Biochemist: The target is a bacterial cytidine deaminase: MRIDDGTLHTLVEHAHEARKNAYAPYSGFKVGAAVLCEDGKIFVGANVENSSFGLTMCAERVAIHNAISSGEKKIEALAIVAEKIAYPCGACLQVIAEFAEDDLPIIIADEKGEKVAKTKLFELLPKPFRLGGK

The starting minibinder is: GRRERREEAAMRQMARNLRDILMEAGMGSEGDYYEQAAAIKAEAEALLASPRIDAERLASLIDRAMELLKDHPSMHPQGYFLAGNRRELQEIMQ

The two are predicted to dock like this:
């Protein structure tokens, strides 16, 4: 089912609010994310940095983990808001791919809502690692 | 003393962060990114193998990594993280 632009805009609003809770003292780069699940629920996250970078959690990973640990099985759309357009890195794309179809709509906006990028998961990570995907 | 030990520990953590950041950045990259990232990671490992971190060498490596990452929108958070480490390193070196 196609996710309409009104729903994507709503996700951006949730991501924008979540961004306010980011813990980013090391980079100063605050990110918010929101995911839509098949039952219509929205889960959010903001990045939580650690001085040991390997323990840092990106915003979209926090949002996904909130959704999954609350009983959801998949995400249907993802929004990301940051100071400037910020695409997920490869590690975060692999996390996204675990819980989403390849045609997952991803909307990315800057903090003022002036720049927007709309894309699909397969455009950012066309060949994810998938066990059992013979 | 205590200050020097804290500064050494901070520099060692910066070297570990550099290595970890470049490991995460490798997916979906183009050109000679992997070769440059591998070279920087190898030098970070060499710094970590020494009993004392060479601050000048670490600064050079962070600068190289920031330059590598600046044209990759998917790595903006990582680039900013390195910039934060670089500012702290500059204070240690002065």
């Amino acid at each position: 089912m196609r996710i309409d632009d009104g729903t994507l805009h709503t996700l951006v609003e949730h991501a924008h609010e979540a961004r306010k809770n980011a813990y980013a003292p090391y980079s100063g780069f605050k990110v918010g994310a929101a995911v839509l699940c098949e039952d219509g629920k929205i889960f959010v996250g903001a990045n939580v940095e650690n001085s040991s970078f390997g323990l840092t959690m990106c915003a979209e990973r926090v949002a996904i983990h909130n959704a999954i640990s609350s009983g959801e099985k998949k995400i249907e759309a993802l929004a990301i808001v940051a100071e400037k357009i910020a695409y997920p890195c490869g590690a975060c794309l692999q996390v996204i791919a675990e819980f989403a179809e390849d045609d997952l709509p991803i909307i990315i906006a800057d903090e003022k809502g002036e720049k927007v990028a709309k894309t699909k998961l397969f455009e950012l990570l066309p060949k994810p690692f998938r066990l059992g995907g013979k | 003393g205590r200050r020097e030990r804290r500064e050494e520990a901070a520099m060692r953590q910066m070297a570990r962060n550099l290595r970890d950041i470049l490991m995460e950045a490798g997916m979906g990259s183009e050109g000679d990114y992997y070769e440059q990232a591998a070279a920087i990671k190898a030098e970070a490992e060499a710094l970590l193998a020494s009993p004392r971190i060479d601050a000048e060498r670490l600064a050079s490596l962070i600068d190289r990594a920031m330059e590598l990452l600046k044209d990759h929108p998917s790595m903006h958070p990582q680039g900013y993280f390195l910039a934060g480490n670089r500012r702290e390193l500059q204070e240690i070196m002065q």

Structural biologist: None of these binders has been made or assayed, so all structures and outcomes are predictions.

Biochemist: The first variant combines D20I, E24V and P73W. Binder Asp20 grazes target Phe53 and Gly54, Glu24 rests on Phe53 and Ala91, and Pro73 just reaches Tyr87. What happens?

Structural biologist: It ranks far lower than the starting design, which remains our template. No reliable binding pose emerges, so I cannot trace the loss to any one mutation.

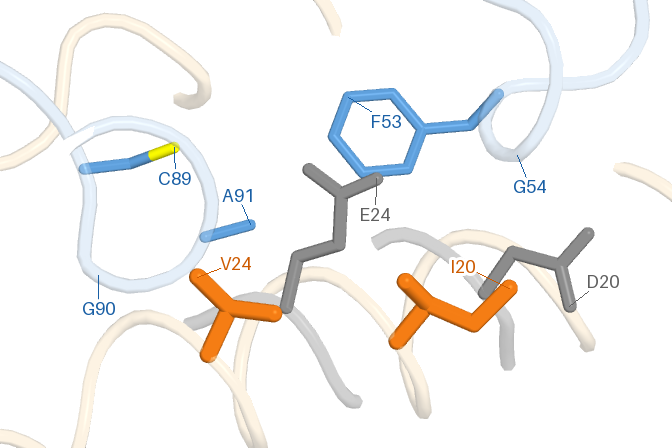
E24V and D20I near target Phe53, Gly54 and Ala91, with old side chains gray, new ones orange and target residues blue. Throughout, dashed lines are the polar contacts of just the one model drawn; only those that persist from model to model count as bonds in the text.

Biochemist: What about D32E, H76Y and Y80N? Binder Asp32 makes no lasting contact. In helix 4, His76 touches target Lys84, while Tyr80 lies against target Ser27 and Phe29 and hydrogen-bonds to Lys84.

Structural biologist: Predicted affinity increases greatly, and this becomes the template. Tyr76 spans target Phe29, Lys84 and Ala86, Asn80 hydrogen-bonds to the target's Ser27 backbone, and binder Pro73 gains a backbone hydrogen bond with target Tyr87. Glu32 stays unengaged, so the helix 4 pair probably matters more, though their contributions are not separated.

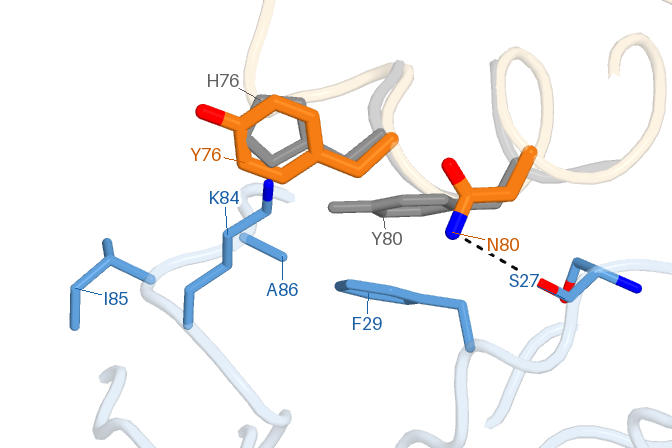
Y80N and H76Y beside target Ser27, Phe29, Lys84 and Ala86.

Biochemist: Binder Pro77, also in helix 4, leans on target Phe29. How does P77Y fare?

Structural biologist: It is predicted to bind worse. Tyr77 adds contacts with target Ser27, Phe53 and Thr56 and a hydrogen bond to Glu49, but binder Asn80 loses its bond to the Ser27 backbone. The bulky ring may fit only by disturbing its neighbors.

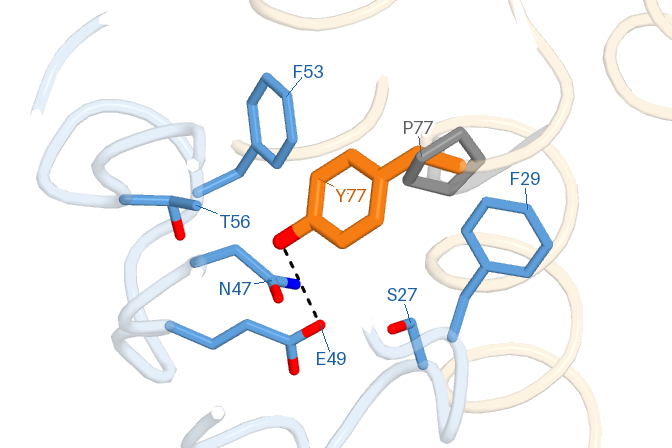
P77Y among target Ser27, Phe29, Glu49, Phe53 and Thr56.

Biochemist: In helix 1, binder Ile21 sits against target Phe53. What does I21V do?

Structural biologist: The ranking is essentially unchanged, and the template keeps isoleucine. Valine still reaches Phe53, suggesting that the smaller branched hydrocarbon is enough for this contact.

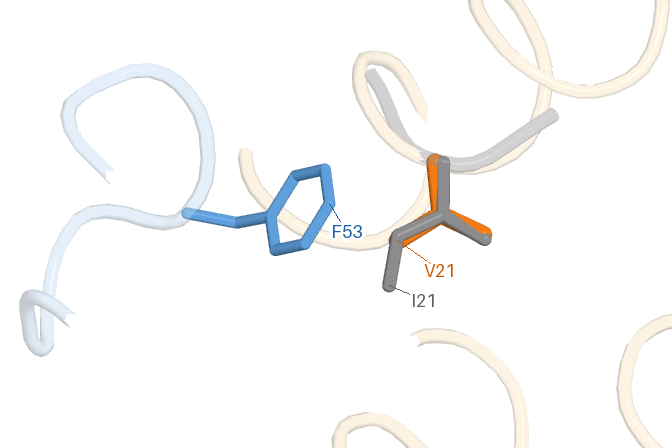
I21V next to target Phe53.

Biochemist: And F81W? Binder Phe81, in helix 4, nestles among target Tyr26, Glu49, Ser51 and Phe53.

Structural biologist: Predicted affinity decreases sharply. Tryptophan keeps those partners and adds target Asn50, but binder Gln13 loses its contact and hydrogen bond with target Ser52. The larger ring may wedge that part of helix 1 away.

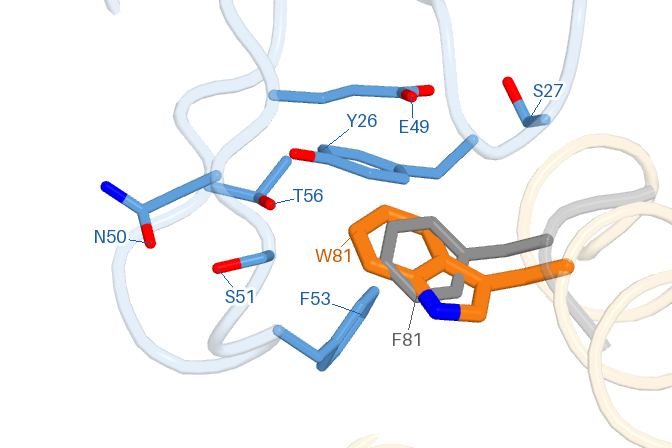
F81W among target Tyr26, Glu49, Asn50, Ser51 and Phe53.

Biochemist: Binder Asn80 touches target Ser27 and bonds to its backbone. What follows from N80F?

Structural biologist: It ranks about level with the template, so asparagine stays. Phe80 lies against target Ser27, Phe29 and Lys84, while binder Glu24 and Met27 lose touch with target Ala91. The broader aromatic contact may roughly offset those losses and the missing hydrogen bond.

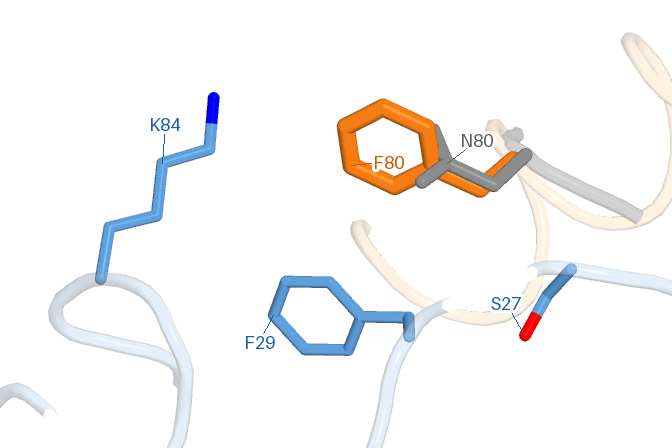
N80F with target Ser27, Phe29 and Lys84.

Biochemist: Suppose K70E, Y76F and N80Y come together. Binder Lys70, in helix 3, has no stable partner, Tyr76 covers target Phe29, Lys84 and Ala86, and Asn80 bonds to target Ser27.

Structural biologist: That variant is inferior by the score. Glu70 remains unengaged, Phe76 keeps the same partners, and Tyr80 touches target Ser27 and Phe29 while hydrogen-bonding to Lys84 instead. Since N80F gives up the Ser27 bond at no net cost, that loss alone is an unconvincing explanation.

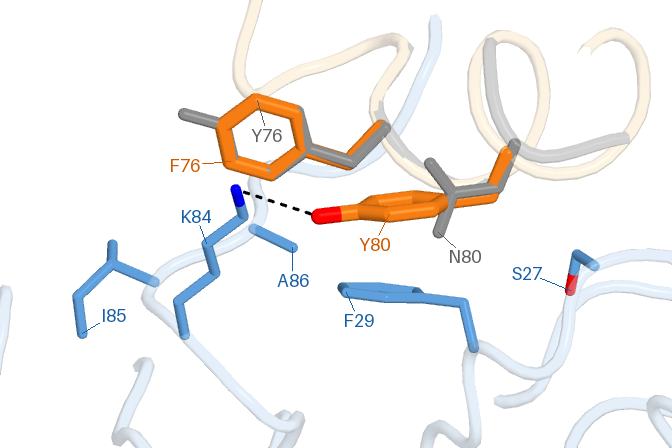
Y76F and N80Y near target Ser27, Phe29, Lys84 and Ala86.

Biochemist: How about M27T, S74L and F81S? In the binder's loops, Met27 meets target Gly90 and Ala91, and Ser74 meets target Tyr87. Phe81 occupies its site by target Tyr26 and Phe53.

Structural biologist: It is predicted to bind much worse, and its placement on the target is uncertain. Serine could leave the Phe81 site largely empty, but either loop mutation may contribute too.

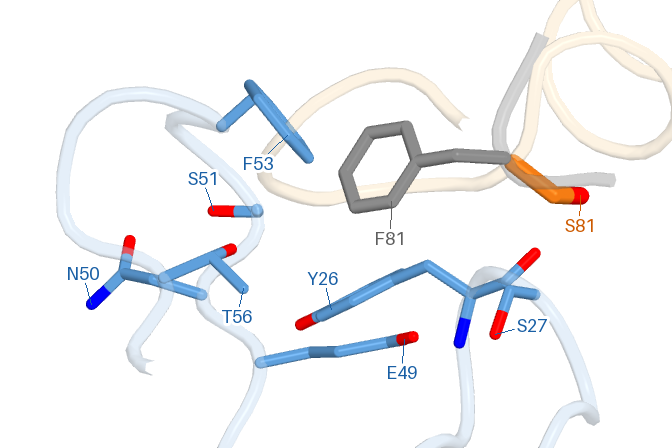
F81S, with the variant laid onto the template's pose, near target Tyr26, Glu49, Ser51 and Phe53.

Biochemist: What does P77M do, where the binder's proline contacts target Phe29?

Structural biologist: It ranks higher and becomes the template. Met77 keeps target Phe29 and extends to Ser27 and Phe53, with binder Asn80's hydrogen bond intact. A flexible hydrophobic chain probably settles between these aromatic residues more easily than a rigid tyrosine ring.

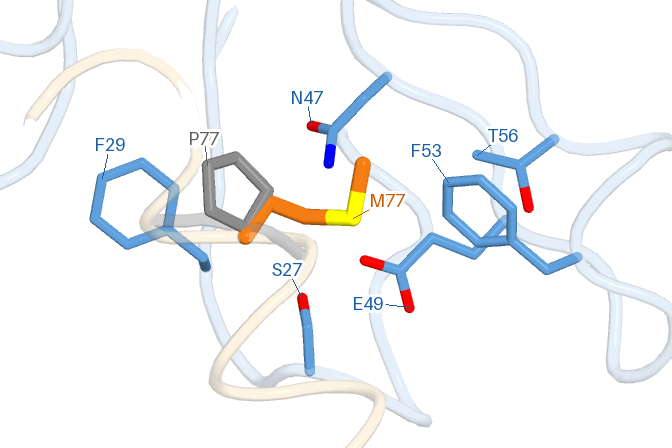
P77M among target Ser27, Phe29 and Phe53.

Biochemist: Binder Pro73, in a loop, rests on target Tyr87, and their backbones share a hydrogen bond. What about P73A?

Structural biologist: Predicted affinity decreases greatly, although alanine keeps both interactions. Elsewhere, binder Glu24 and Ala25 gain backbone bonds to target Ala91 and Gly90, Glu24 leaves target Phe53, and binder Met77 trades target Ser27 for Thr56. These shifts do not clearly explain so large a drop; proline's rigidity may help hold the loop in shape.

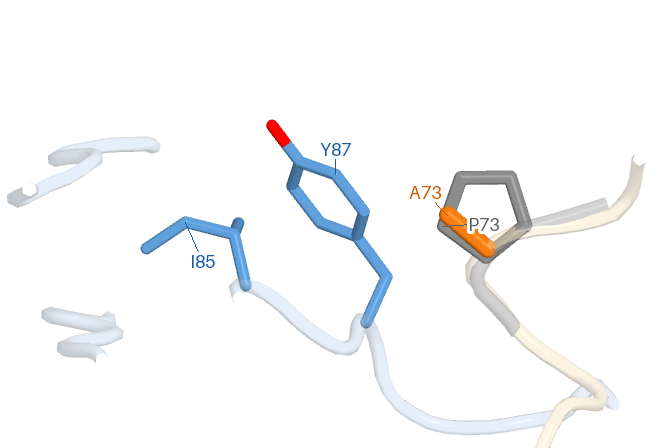
P73A beside target Ile85 and Tyr87.

Biochemist: Take A38R, Y76H and M77E. Binder Ala38, in helix 2, lacks a steady contact. Tyr76 touches target Phe29, Lys84 and Ala86, and Met77 touches target Ser27, Phe29 and Phe53.

Structural biologist: The combination ranks lower. Arg38 finds no partner, and His76 keeps the same ones. Glu77 retains target Phe29 and hydrogen-bonds to Asn47, but loses Ser27 and Phe53 and presses against Glu49. Repulsion between the two negative charges is a plausible cause, though M77E is not examined alone.

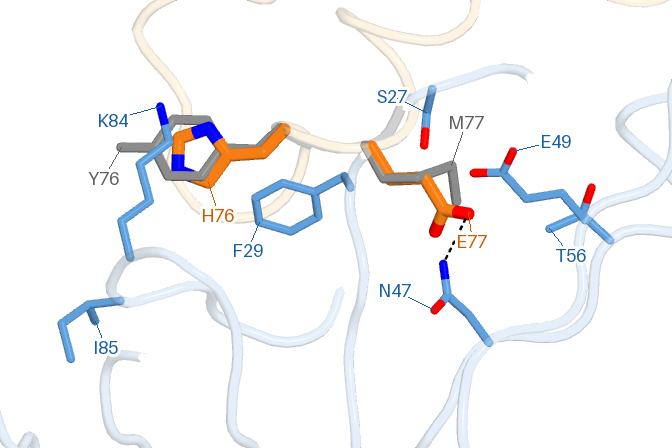
M77E and Y76H near target Phe29, Asn47, Glu49 and Lys84.

Biochemist: Binder Ser74 lies against target Tyr87. How does S74F compare?

Structural biologist: It is predicted to bind worse. Phenylalanine keeps Tyr87 and also reaches target Leu93 and Leu124, so the contacts do not account for the decline. Perhaps this loop position accommodates bulk poorly.

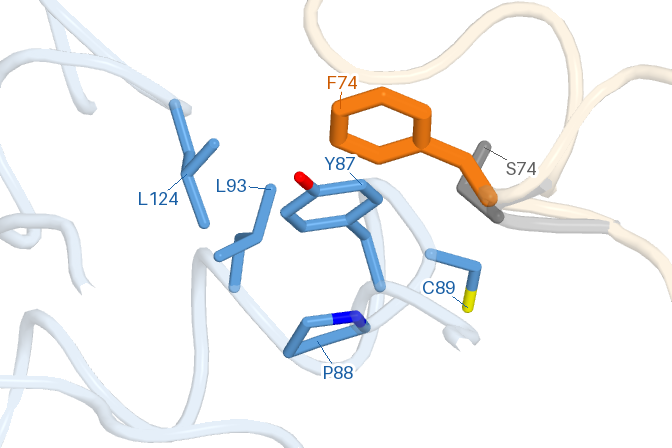
S74F with target Tyr87, Leu93 and Leu124.

Biochemist: And D20N, E24D and M27Q? Binder Asp20 skims target Phe53 and Gly54, Glu24 contacts Phe53 and Ala91, and Met27 contacts Gly90 and Ala91.

Structural biologist: Predicted affinity decreases. Asn20 is just as peripheral, Asp24 only brushes target Cys89, Gly90 and Ala91, and Gln27 keeps Gly90 while bonding to the Ala91 backbone. Aspartate may be too short to reach Phe53, but the three mutations cannot be judged separately.

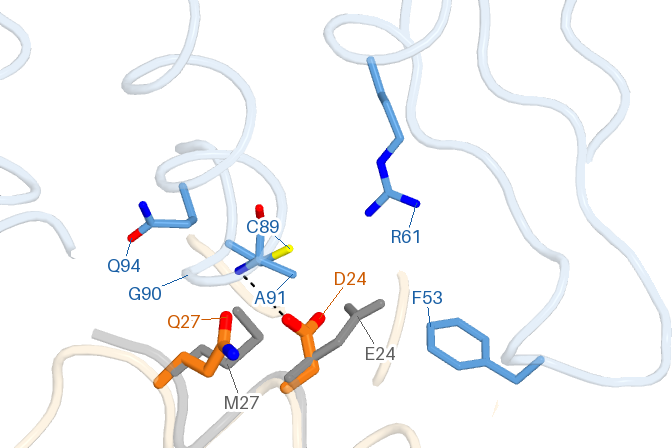
E24D and M27Q near target Phe53, Cys89, Gly90 and Ala91.

Biochemist: What happens with F81H, where the binder's phenylalanine meets target Tyr26, Glu49, Ser51 and Phe53?

Structural biologist: By the score, it is inferior to the template. His81 retains only Tyr26 and Phe53, and binder Met77 moves off target Ser27 toward Asn47, Glu49 and Thr56. Histidine seems too small or polar for this site, and tryptophan too large.

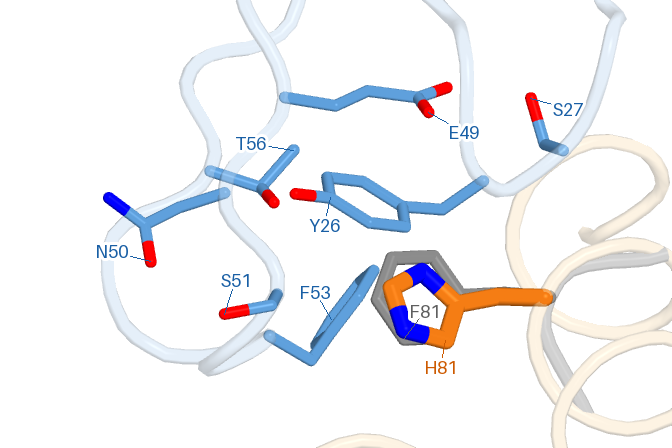
F81H among target Tyr26, Glu49, Ser51 and Phe53.

Biochemist: Binder Gln13, in helix 1, touches and hydrogen-bonds to target Ser52. What does Q13H change?

Structural biologist: Predicted affinity holds about steady, and glutamine is kept. His13 contacts target Ser51 and Ser52 without the hydrogen bond, while binder Tyr76 loses target Ala86 and binder Phe81 loses target Glu49. That bond appears replaceable, so its loss alone probably does not explain the F81W result.

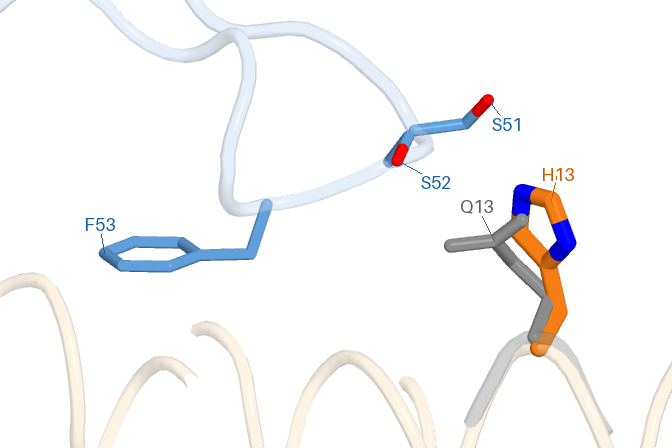
Q13H beside target Ser51, Ser52 and Phe53.

Biochemist: What about D20F, I21W and E24M? Binder Asp20 lightly touches target Phe53 and Gly54, Ile21 rests on Phe53, and Glu24 spans Phe53 and Ala91.

Structural biologist: The variant ranks far lower and has no dependable pose. Added bulk may crowd target Phe53, but there are no trustworthy contacts to confirm that.

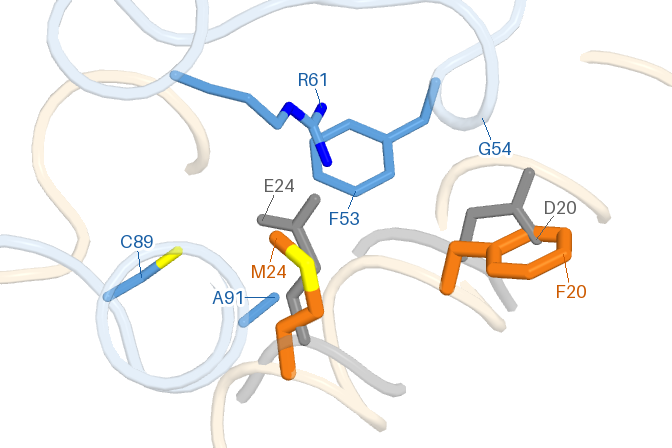
E24M and D20F near target Phe53, Gly54 and Ala91.

Biochemist: Which design is best overall?

Structural biologist: The template carrying D32E, H76Y, P77M and Y80N. It is predicted to bind far better than the start, with a confidently modelled interface: GRRERREEAAMRQMARNLRDILMEAGMGSEGEYYEQAAAIKAEAEALLASPRIDAERLASLIDRAMELLKDHPSMYMQGNFLAGNRRELQEIMQ

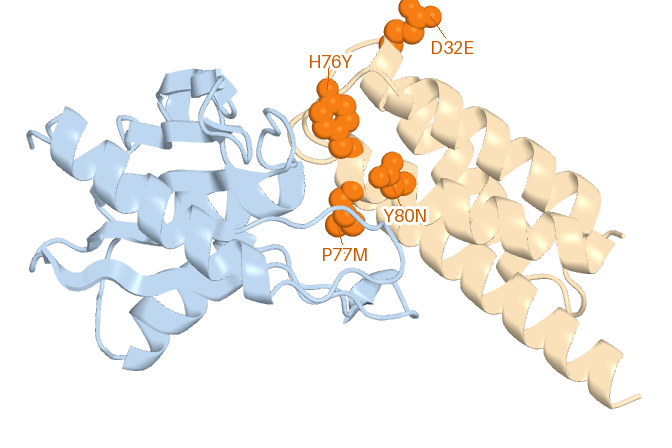
The final complex, with the target pale blue, the binder pale orange and side chains that differ from the start as orange spheres.

Biochemist: So what does this target want from a binder?

Structural biologist: The predictions favor closely fitted hydrophobic side chains against target Tyr26, Phe29 and Phe53. On binder helix 4, that means an aromatic such as Tyr76, flexible Met77 and the medium-sized ring of Phe81, with either asparagine or phenylalanine at 80. In the preceding loop, they favor rigid Pro73 and small Ser74 against target Tyr87.

On helix 1, binder Asn17 bonds to the backbone of target Ser51 and Phe53, though it is never varied. Position 13 accepts glutamine or histidine, and 21 isoleucine or valine, while the long chains of binder Glu24 and Met27 reach target Ala91.

The predictions disfavor replacing Pro73 or Phe81 and putting large rings at 74 or 77. Less certainly, since those mutations come in groups, they argue against a negative charge beside target Glu49 and against remodelling binder positions 20 to 24 together.